Target, a NUDIX hydrolase from the Terrabacteria group: MFEGRVVSLRVDEVILTPGGRRARREVVEHPGAVGVVPVTAEGEVVLVRQYRYSVGEPLLEIPAGTIEPGEDPDDTVSRELAEETGYVAGETRRLASLYSSPGFCNEVIHIYLALVDPRPAELPAPDADEHLEVVMMPLDDAVALARSGGFKDAKSTVGILLAAPLLG

Starting nanobody: QVQLVESGGGLVQPGGSLRLSCAASRSIAGALYAGWYRQAPGKERESVASHSLFGRTTYADSVKGRFTISRDNAKNTVYLQMNSLKPEDTAVYYCTTFEARTGKESWGQGTQVTVSS

Backbone model:
């Protein structure tokens, strides 16, 4: 067993059915996360660009973050949105709860649509150790990007495509 | 484009009530915001009430507690219930919707509300 800051690795021995054959299963444990599709009153999607070490490049994504111990995902949405973008979540709606990579990881990502405040009540200074940039994009451009495979992560693609029918 | 047609305006005595209706030419269920503005003679247009996609309502301070906005998606209609009307509520009232997908704001032609004895 390995325990990291965010993930743990567990290796199990299981008995398969039918047949009773033994196998090893490697499981990455993750406490869960939220992803947020934040839409402004002007019809723009608030995205972030951040370097993703595990894939070695910056990605354009919806804001997202890990759920803290004991935290309700609804509260995680508001906290992460404010921390990463400075926007205040107004009304939110859960779009989906999905396994990110169930072949080896038990992470659940709860994806939300947020109607953000027409103006940020306060805009906090960006956290220097996160190295992320806020990117604003018209909703239709974000949908076209999602449909063309232009987002490289599943949660951004799914979130934007699920949000679009709700927004007309 | 969504076409919006307001109705329900007219002349009413102070303290009276009116219900404005805004019929949309197609579904407004996906509109990010639907709302009402008004413009009195010689004044700038001002927001009166707004109804978000998920049901949050906002009101101008001058009408809070007296006006109620609602949306009936089955009828593609937005309403403004106006109670305890005052002469200062006299204005042309405009219905508006905003579609996030297009970035387009749609406006009706307006309906006159006159509060006078």
């Amino acid at each position: 067993m390995f325990e990291g800051r965010v993930v743990s690795l567990r290796v199990d021995e299981v008995i398969l059915t039918p047949g009773g054959r033994r196998a090893r299963r490697e499981v990455v444990e993750h406490p869960g996360a939220v992803g947020v599709v934040p839409v402004t009153a002007e019809g723009e999607v608030v995205l972030v660009r951040q370097y993703r070490y595990s894939v070695g490049e910056p990605l354009l994504e919806i804001p997202a973050g890990t759920i803290e111990p004991g935290e309700d995902p609804d509260d995680t949405v508001s906290r992460e949105l404010a921390e990463e973008t400075g926007y205040v979540a107004g009304e939110t709606r859960r779009l989906a709860s999905l396994y990110s990579s169930p072949g080896f990881c038990n992470e659940v990502i709860h994806i939300y649509l947020a109607l953000v405040d027409p103006r940020p009540a306060e805009l906090p200074a960006p956290d220097a150790d996160e190295h992320l940039e806020v990117v604003m994009m018209p909703l239709d451009d974000a949908v076209a990007l999602a449909r063309s495979g232009g987002f490289k992560d599943a949660k951004s693609t799914v979130g934007i495509l699920l949000a679009a029918p709700l927004l007309g | 484009q969504v076409q919006l047609v307001e109705s329900g305006g007219g002349l009413v005595q102070p303290g009276g009530s009116l219900r404005l209706s805004c019929a949309a030419s197609r579904s407004i269920a996906g509109a990010l915001y639907a709302g009402w503005y008004r413009q009195a003679p010689g004044k700038e247009r001002e927001s009166v009430a707004s109804h978000s996609l998920f049901g949050r309502t906002t009101y101008a301070d001058s009408v809070k507690g007296r006006f109620t906005i609602s949306r009936d998606n089955a009828k593609n209609t937005v309403y403004l219930q106006m109670n305890s009307l005052k002469p200062e509520d006299t204005a042309v009232y405009y219905c508006t919707t905003f579609e996030a997908r297009t970035g387009k704001e749609s406006w009706g032609q307006g309906t006159q509300v006159t509060v006078s004895s």

The target site spans V39 to G43, the strand residues G90 to R93, L113, L115 and V116, a helix bearing L139, D140 and V143, and the chain's end, A164 to G168. Numbering is sequential along each chain and follows no antibody scheme. All structures and effects on binding here are a computer model's judgments, not measurements.

## Mutant 1

In the binder, G30 of CDR1 grazes target L166 to G168, and S52 of CDR2 hydrogen-bonds to target E91. Is G30→Q with S52→Q an upgrade?

Prediction: No, a large downgrade, with no reliable binding pose. Glutamine may be too long to replace serine's bond, but either substitution could be responsible.

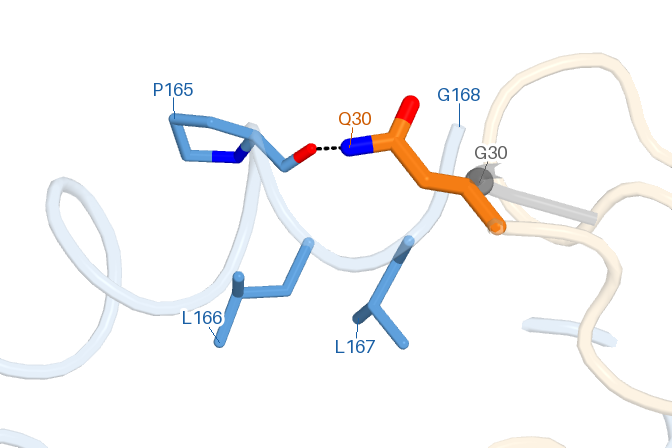
G30→Q beside target P165 to G168, with the old side chain gray, the new one orange and target residues blue. Here and below, any dashes link polar atoms that lie close in one sampled model; a bond that most other predictions lack is treated as absent in the text.

## Mutant 2

Binder G30 skims the target's tail, while L53 in CDR2 brushes target L115, L166 and L167. Is the binder improved by G30→K and L53→V?

Prediction: It appears so, and this becomes the parent sequence, the basis for further substitutions. K30 hydrogen-bonds to the backbone of target P165 and rests against L166 to G168. V53 keeps leucine's light contacts, while binder F54 and R101 lose packing against target T92 and L167, respectively. Lysine's reach plausibly explains the gain, though it is not tested alone.

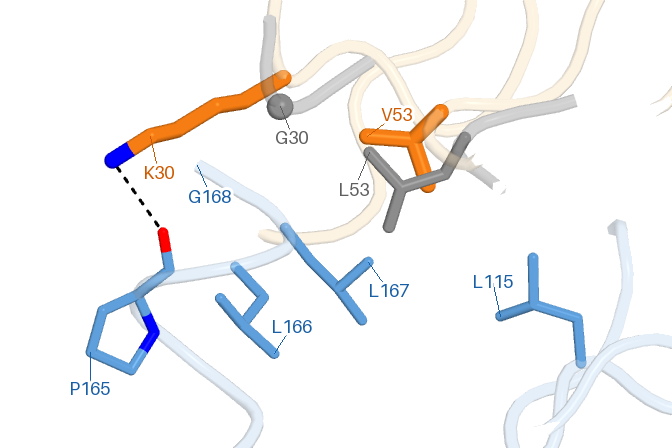
G30→K and L53→V with target L115 and P165 to G168.

## Mutant 3

Binder G55, in CDR2, only just meets target E91. With G55→N, would the binder hold on more firmly?

Prediction: No, far less firmly, and its placement becomes uncertain. So faint a contact does not explain this; glycine's backbone freedom may suit the loop's turn.

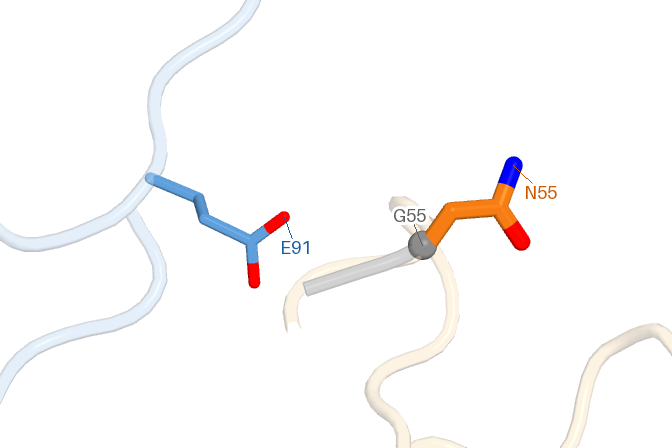
G55→N beside target E91.

## Mutant 4

Binder L32 in CDR1 lies against target A41 and L115, and A100 in CDR3 grazes target G43, L139 and L167. After L32→V and A100→T, does the binder attach better?

Prediction: No, much less well, with no dependable pose. Valine may fall short of leucine's partners, or branched threonine may crowd the target's tail.

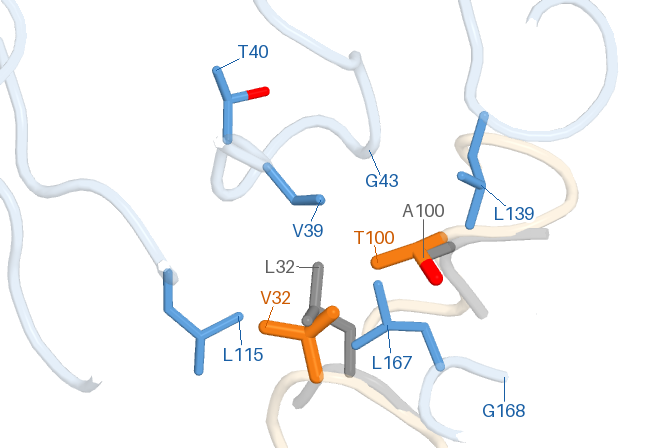
L32→V and A100→T near target V39, G43, L115, L139 and L167.

## Mutant 5

Binder L32 touches target A41 and L115, and S52 bonds to target E91. Is L32→F with S52→D better, worse or a tie?

Prediction: Far worse, without a convincing complex. Aspartate would put a negative charge beside a glutamate, a likely repulsion, although phenylalanine's share is unknown.

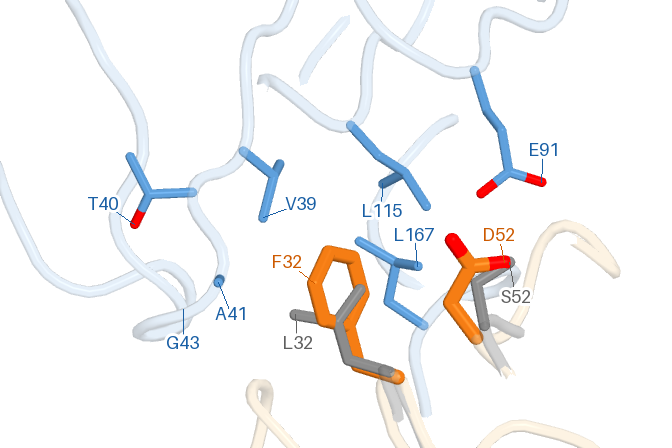
L32→F and S52→D laid onto the earlier pose, near target A41, E91 and L115.

## Mutant 6

Binder F54 in CDR2 covers target E91, R93, L113, L115 and L166, while G55 brushes E91. Is F54→R with G55→N an upgrade over the parent sequence?

Prediction: No, a steep downgrade, with no settled pose. G55→N does this by itself, so little can be learned about arginine.

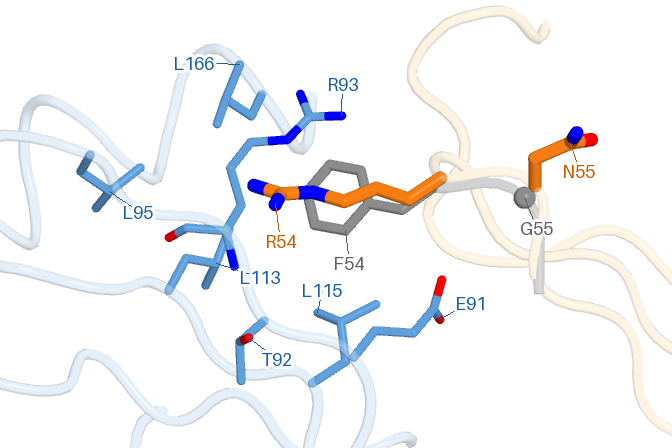
F54→R and G55→N laid onto the earlier pose, near target E91, R93, L113 and L115.

## Mutant 7

Binder S52 bonds to target E91, and F98 in CDR3 leans on target E42 and G43. Do S52→N and F98→N improve the binder?

Prediction: It appears not; binding worsens sharply and no clear pose emerges. Asparagine may fit serine's space poorly, or lack the broad surface that phenylalanine offers the target loop.

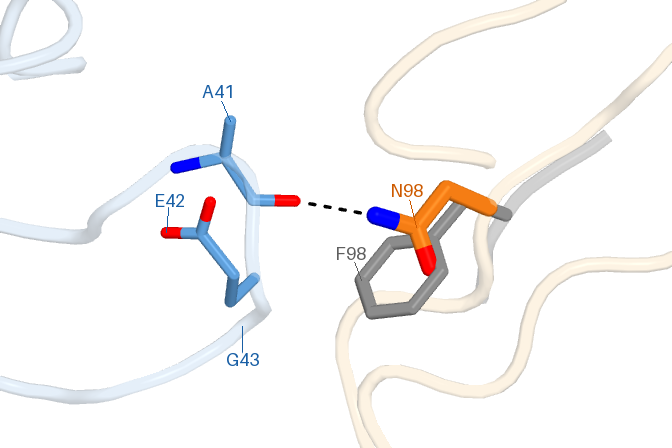
F98→N beside target A41, E42 and G43.

## Mutant 8

Binder K30 engages target P165 to G168, and F98 meets target E42 and G43. Would K30→G with F98→L give a firmer hold?

Prediction: No, a far weaker one, with no trustworthy placement. Returning to glycine removes the side chain that lies along the tail, which probably matters, but losing the aromatic ring may also contribute.

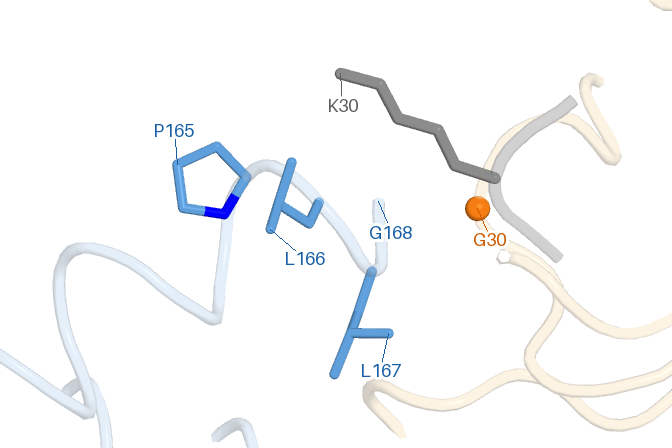
K30→G beside target P165 to G168.

## Mutant 9

Binder K30 follows the target's tail, and F54 sits over target E91, R93 and nearby leucines. Does the binder attach better after K30→F and F54→K?

Prediction: No, much less well, and the pose is unresolved. Phenylalanine cannot make lysine's side-chain hydrogen bond, and K54 would bring positive charge near target R93 and a hydrophobic patch. Either could account for the loss.

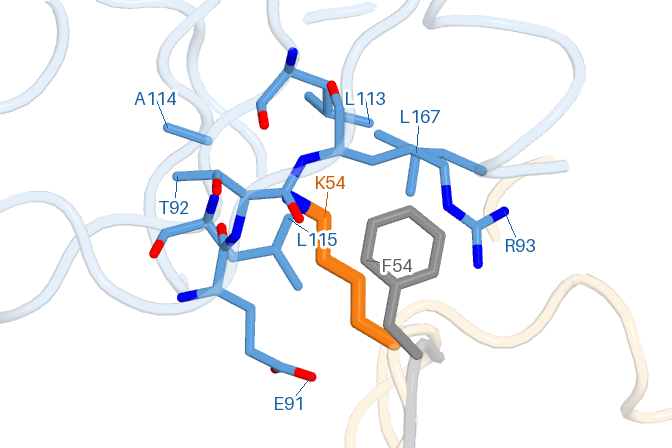
F54→K laid onto the earlier pose, near target E91, R93, L113 and L115.

## Mutant 10

Binder E99, in CDR3, has no lasting contact with the target. How does E99→M rate: better, worse or a tie?

Prediction: Better, and it joins the parent sequence. M99 rests against target G168, and binder K30, A100 and R101 each gain a backbone-to-backbone hydrogen bond with that residue. K30's packing and R101's earlier bond there are lost. Since G168 ends the modelled chain, removing a negative charge near its carboxylate may let the loops settle around it.

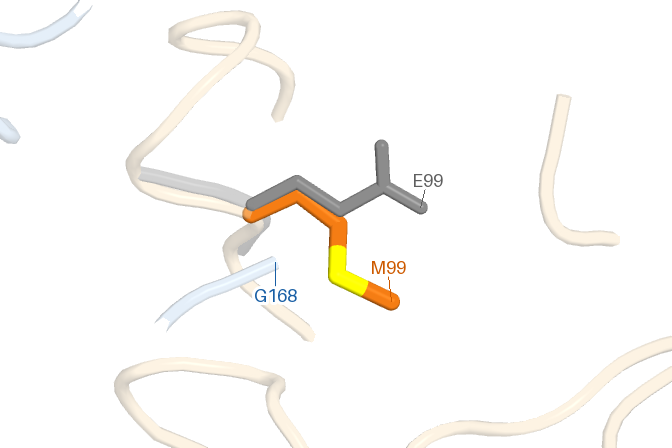
E99→M beside target G168.

## Mutant 11

Binder R101 in CDR3 forms a salt bridge with target D140, touches L139 and bonds to the backbones of A164 and G168. Binder G55 skims target E91. Is G55→P with R101→S an upgrade?

Prediction: No, a major downgrade, leaving no credible pose. Serine lacks arginine's charge and reach, and rigid proline may distort CDR2; their effects cannot be separated.

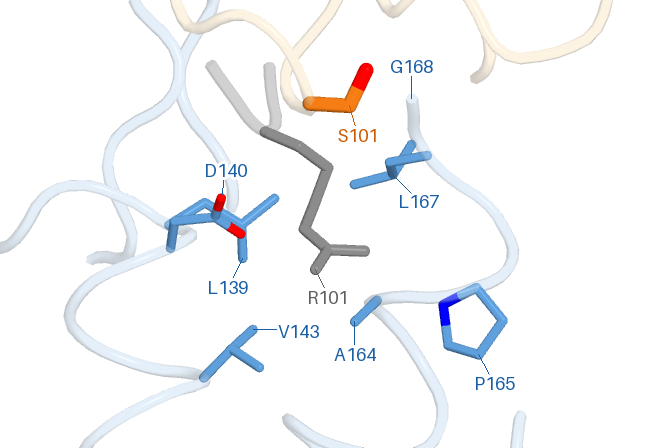
R101→S laid onto the earlier pose, near target L139, D140, A164 and G168.

## Mutant 12

Binder F98 lies against target E42 and G43. Is the binder improved by F98→R?

Prediction: It appears not; binding worsens. R98 hydrogen-bonds to the backbone of target A41 and touches E42, but forms no salt bridge and gives up G43. The new bond may not repay the cost of confining a flexible, charged side chain.

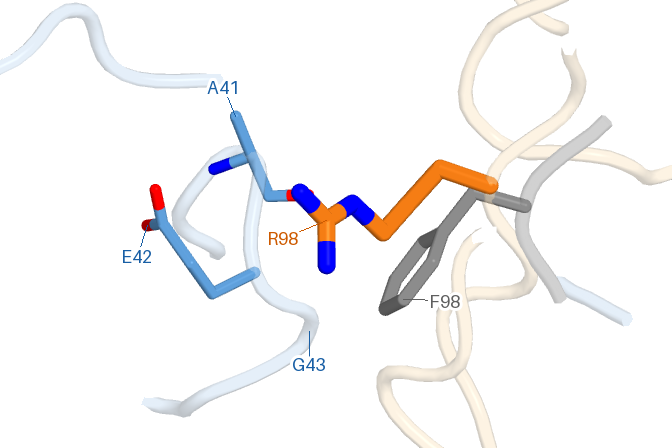
F98→R beside target A41, E42 and G43.

## Mutant 13

Binder A100 bonds through its backbone to target G168, and R101 links target D140 to A164 and G168. With A100→Y and R101→H, would the hold be firmer?

Prediction: No, far less firm, with no reliable arrangement of the pair. Histidine, shorter and mostly neutral, is unlikely to keep the salt bridge, and tyrosine may be too bulky beside the tail.

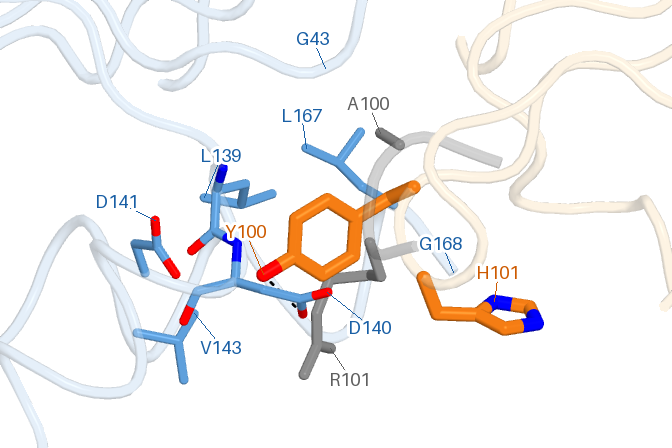
A100→Y and R101→H near target G43, L139, D140 and G168.

## Mutant 14

Binder L32 contacts target A41 and L115, and F54 covers target E91, R93, L113, L115 and L166. After L32→Y and F54→L, does the binder attach better?

Prediction: Yes, it attaches better, and both enter the parent sequence. Y32 hydrogen-bonds to the backbones of target V39, A41 and V116 while nestling against V39 to A41 and L115. L54 keeps most of phenylalanine's partners, trading target L166 for T92.

Binder V53 now presses on target L115 and L167, and F98 on target A41. Binder R56 loses a salt bridge to target D117, and R101 its packing on target A164. Tyrosine's ability to combine packing with hydrogen bonding is a likely benefit, though the smaller leucine may also help CDR2 settle.

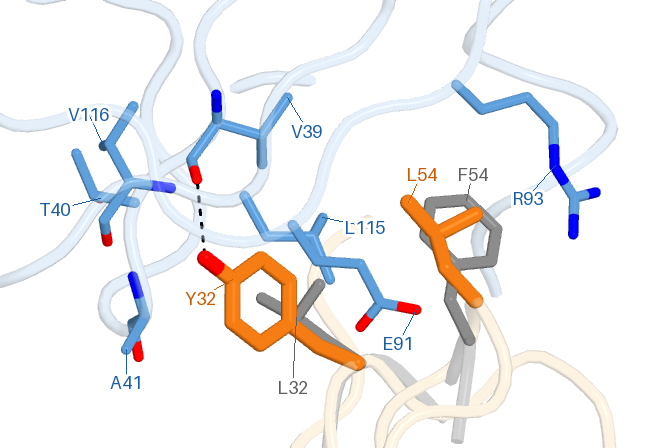
L32→Y and F54→L with target V39 to A41, E91, R93, L115 and V116.

## Mutant 15

In this parent sequence, binder F98 spans target A41, E42 and G43. Is F98→R here better, worse or a tie?

Prediction: A tie, so F98 stays. R98 packs only against target A41, while binder R101 regains packing on target A164 and swaps packing on L167 for a bond to its backbone. These shifts may offset the lost ring, suggesting that a substitution's cost depends on its surroundings.

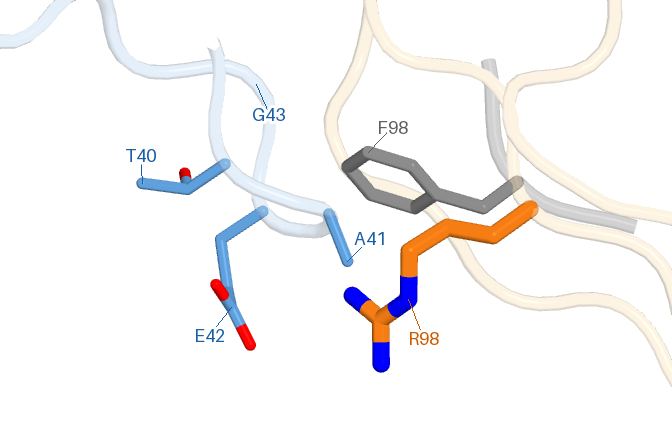
F98→R beside target T40 to G43.

## Mutant 16

Binder S52 hydrogen-bonds to target E91, which G55 lightly touches. Is S52→H with G55→H an upgrade?

Prediction: No, a downgrade. H52 merely brushes target E91 and L115. H55 makes a backbone hydrogen bond to E91, and binder R56 recovers its salt bridge with target D117, but these apparently do not make up for serine's bond or glycine's flexibility.

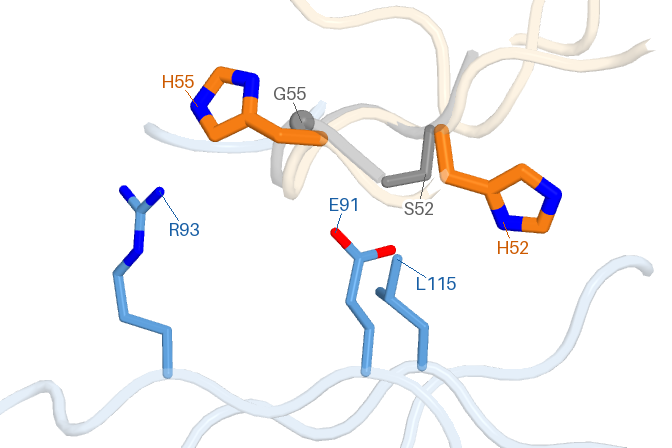
S52→H and G55→H near target E91, R93 and L115.

## Which design comes out best?

Mutant 14, carrying G30→K, L32→Y, L53→V, F54→L and E99→M, is predicted to bind far better than the start, with a confidently modelled interface.

Final sequence: QVQLVESGGGLVQPGGSLRLSCAASRSIAKAYYAGWYRQAPGKERESVASHSVLGRTTYADSVKGRFTISRDNAKNTVYLQMNSLKPEDTAVYYCTTFMARTGKESWGQGTQVTVSS

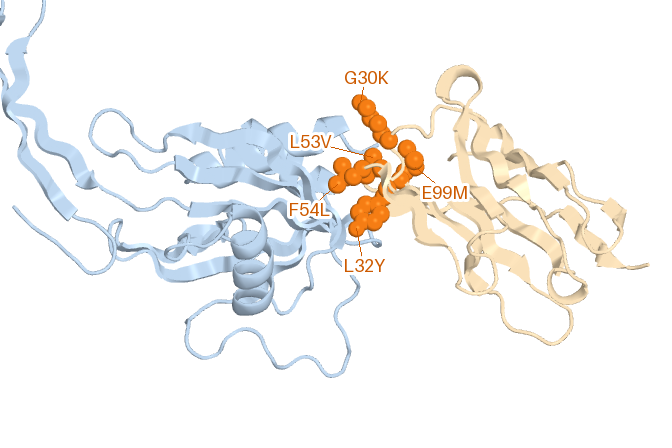
The final complex, with the target pale blue, the binder pale orange and side chains that differ from the start as orange spheres.

## What does this target want from a binder?

The predictions favor hydrogen bonds to exposed target backbone, supported by hydrophobic packing. In CDR1, long K30 reaches the target's tail, and Y32 offers a ring and hydroxyl to the region around target A41. In CDR2, small polar S52 and the backbone of R56 hold target E91, while nonpolar V53 and L54 cover target L115. In CDR3, aromatic F98 meets the target's A41 to G43 turn, uncharged M99 and small A100 flank target G168, and long, positive R101 pairs with target D140.

The predictions most directly disfavor asparagine at binder position 55 and glutamate at 99, while arginine at 98 is at best neutral. Replacing S52 or R101, putting positive charge at 54 and enlarging A100 also look unfavorable, though that evidence comes only from paired substitutions.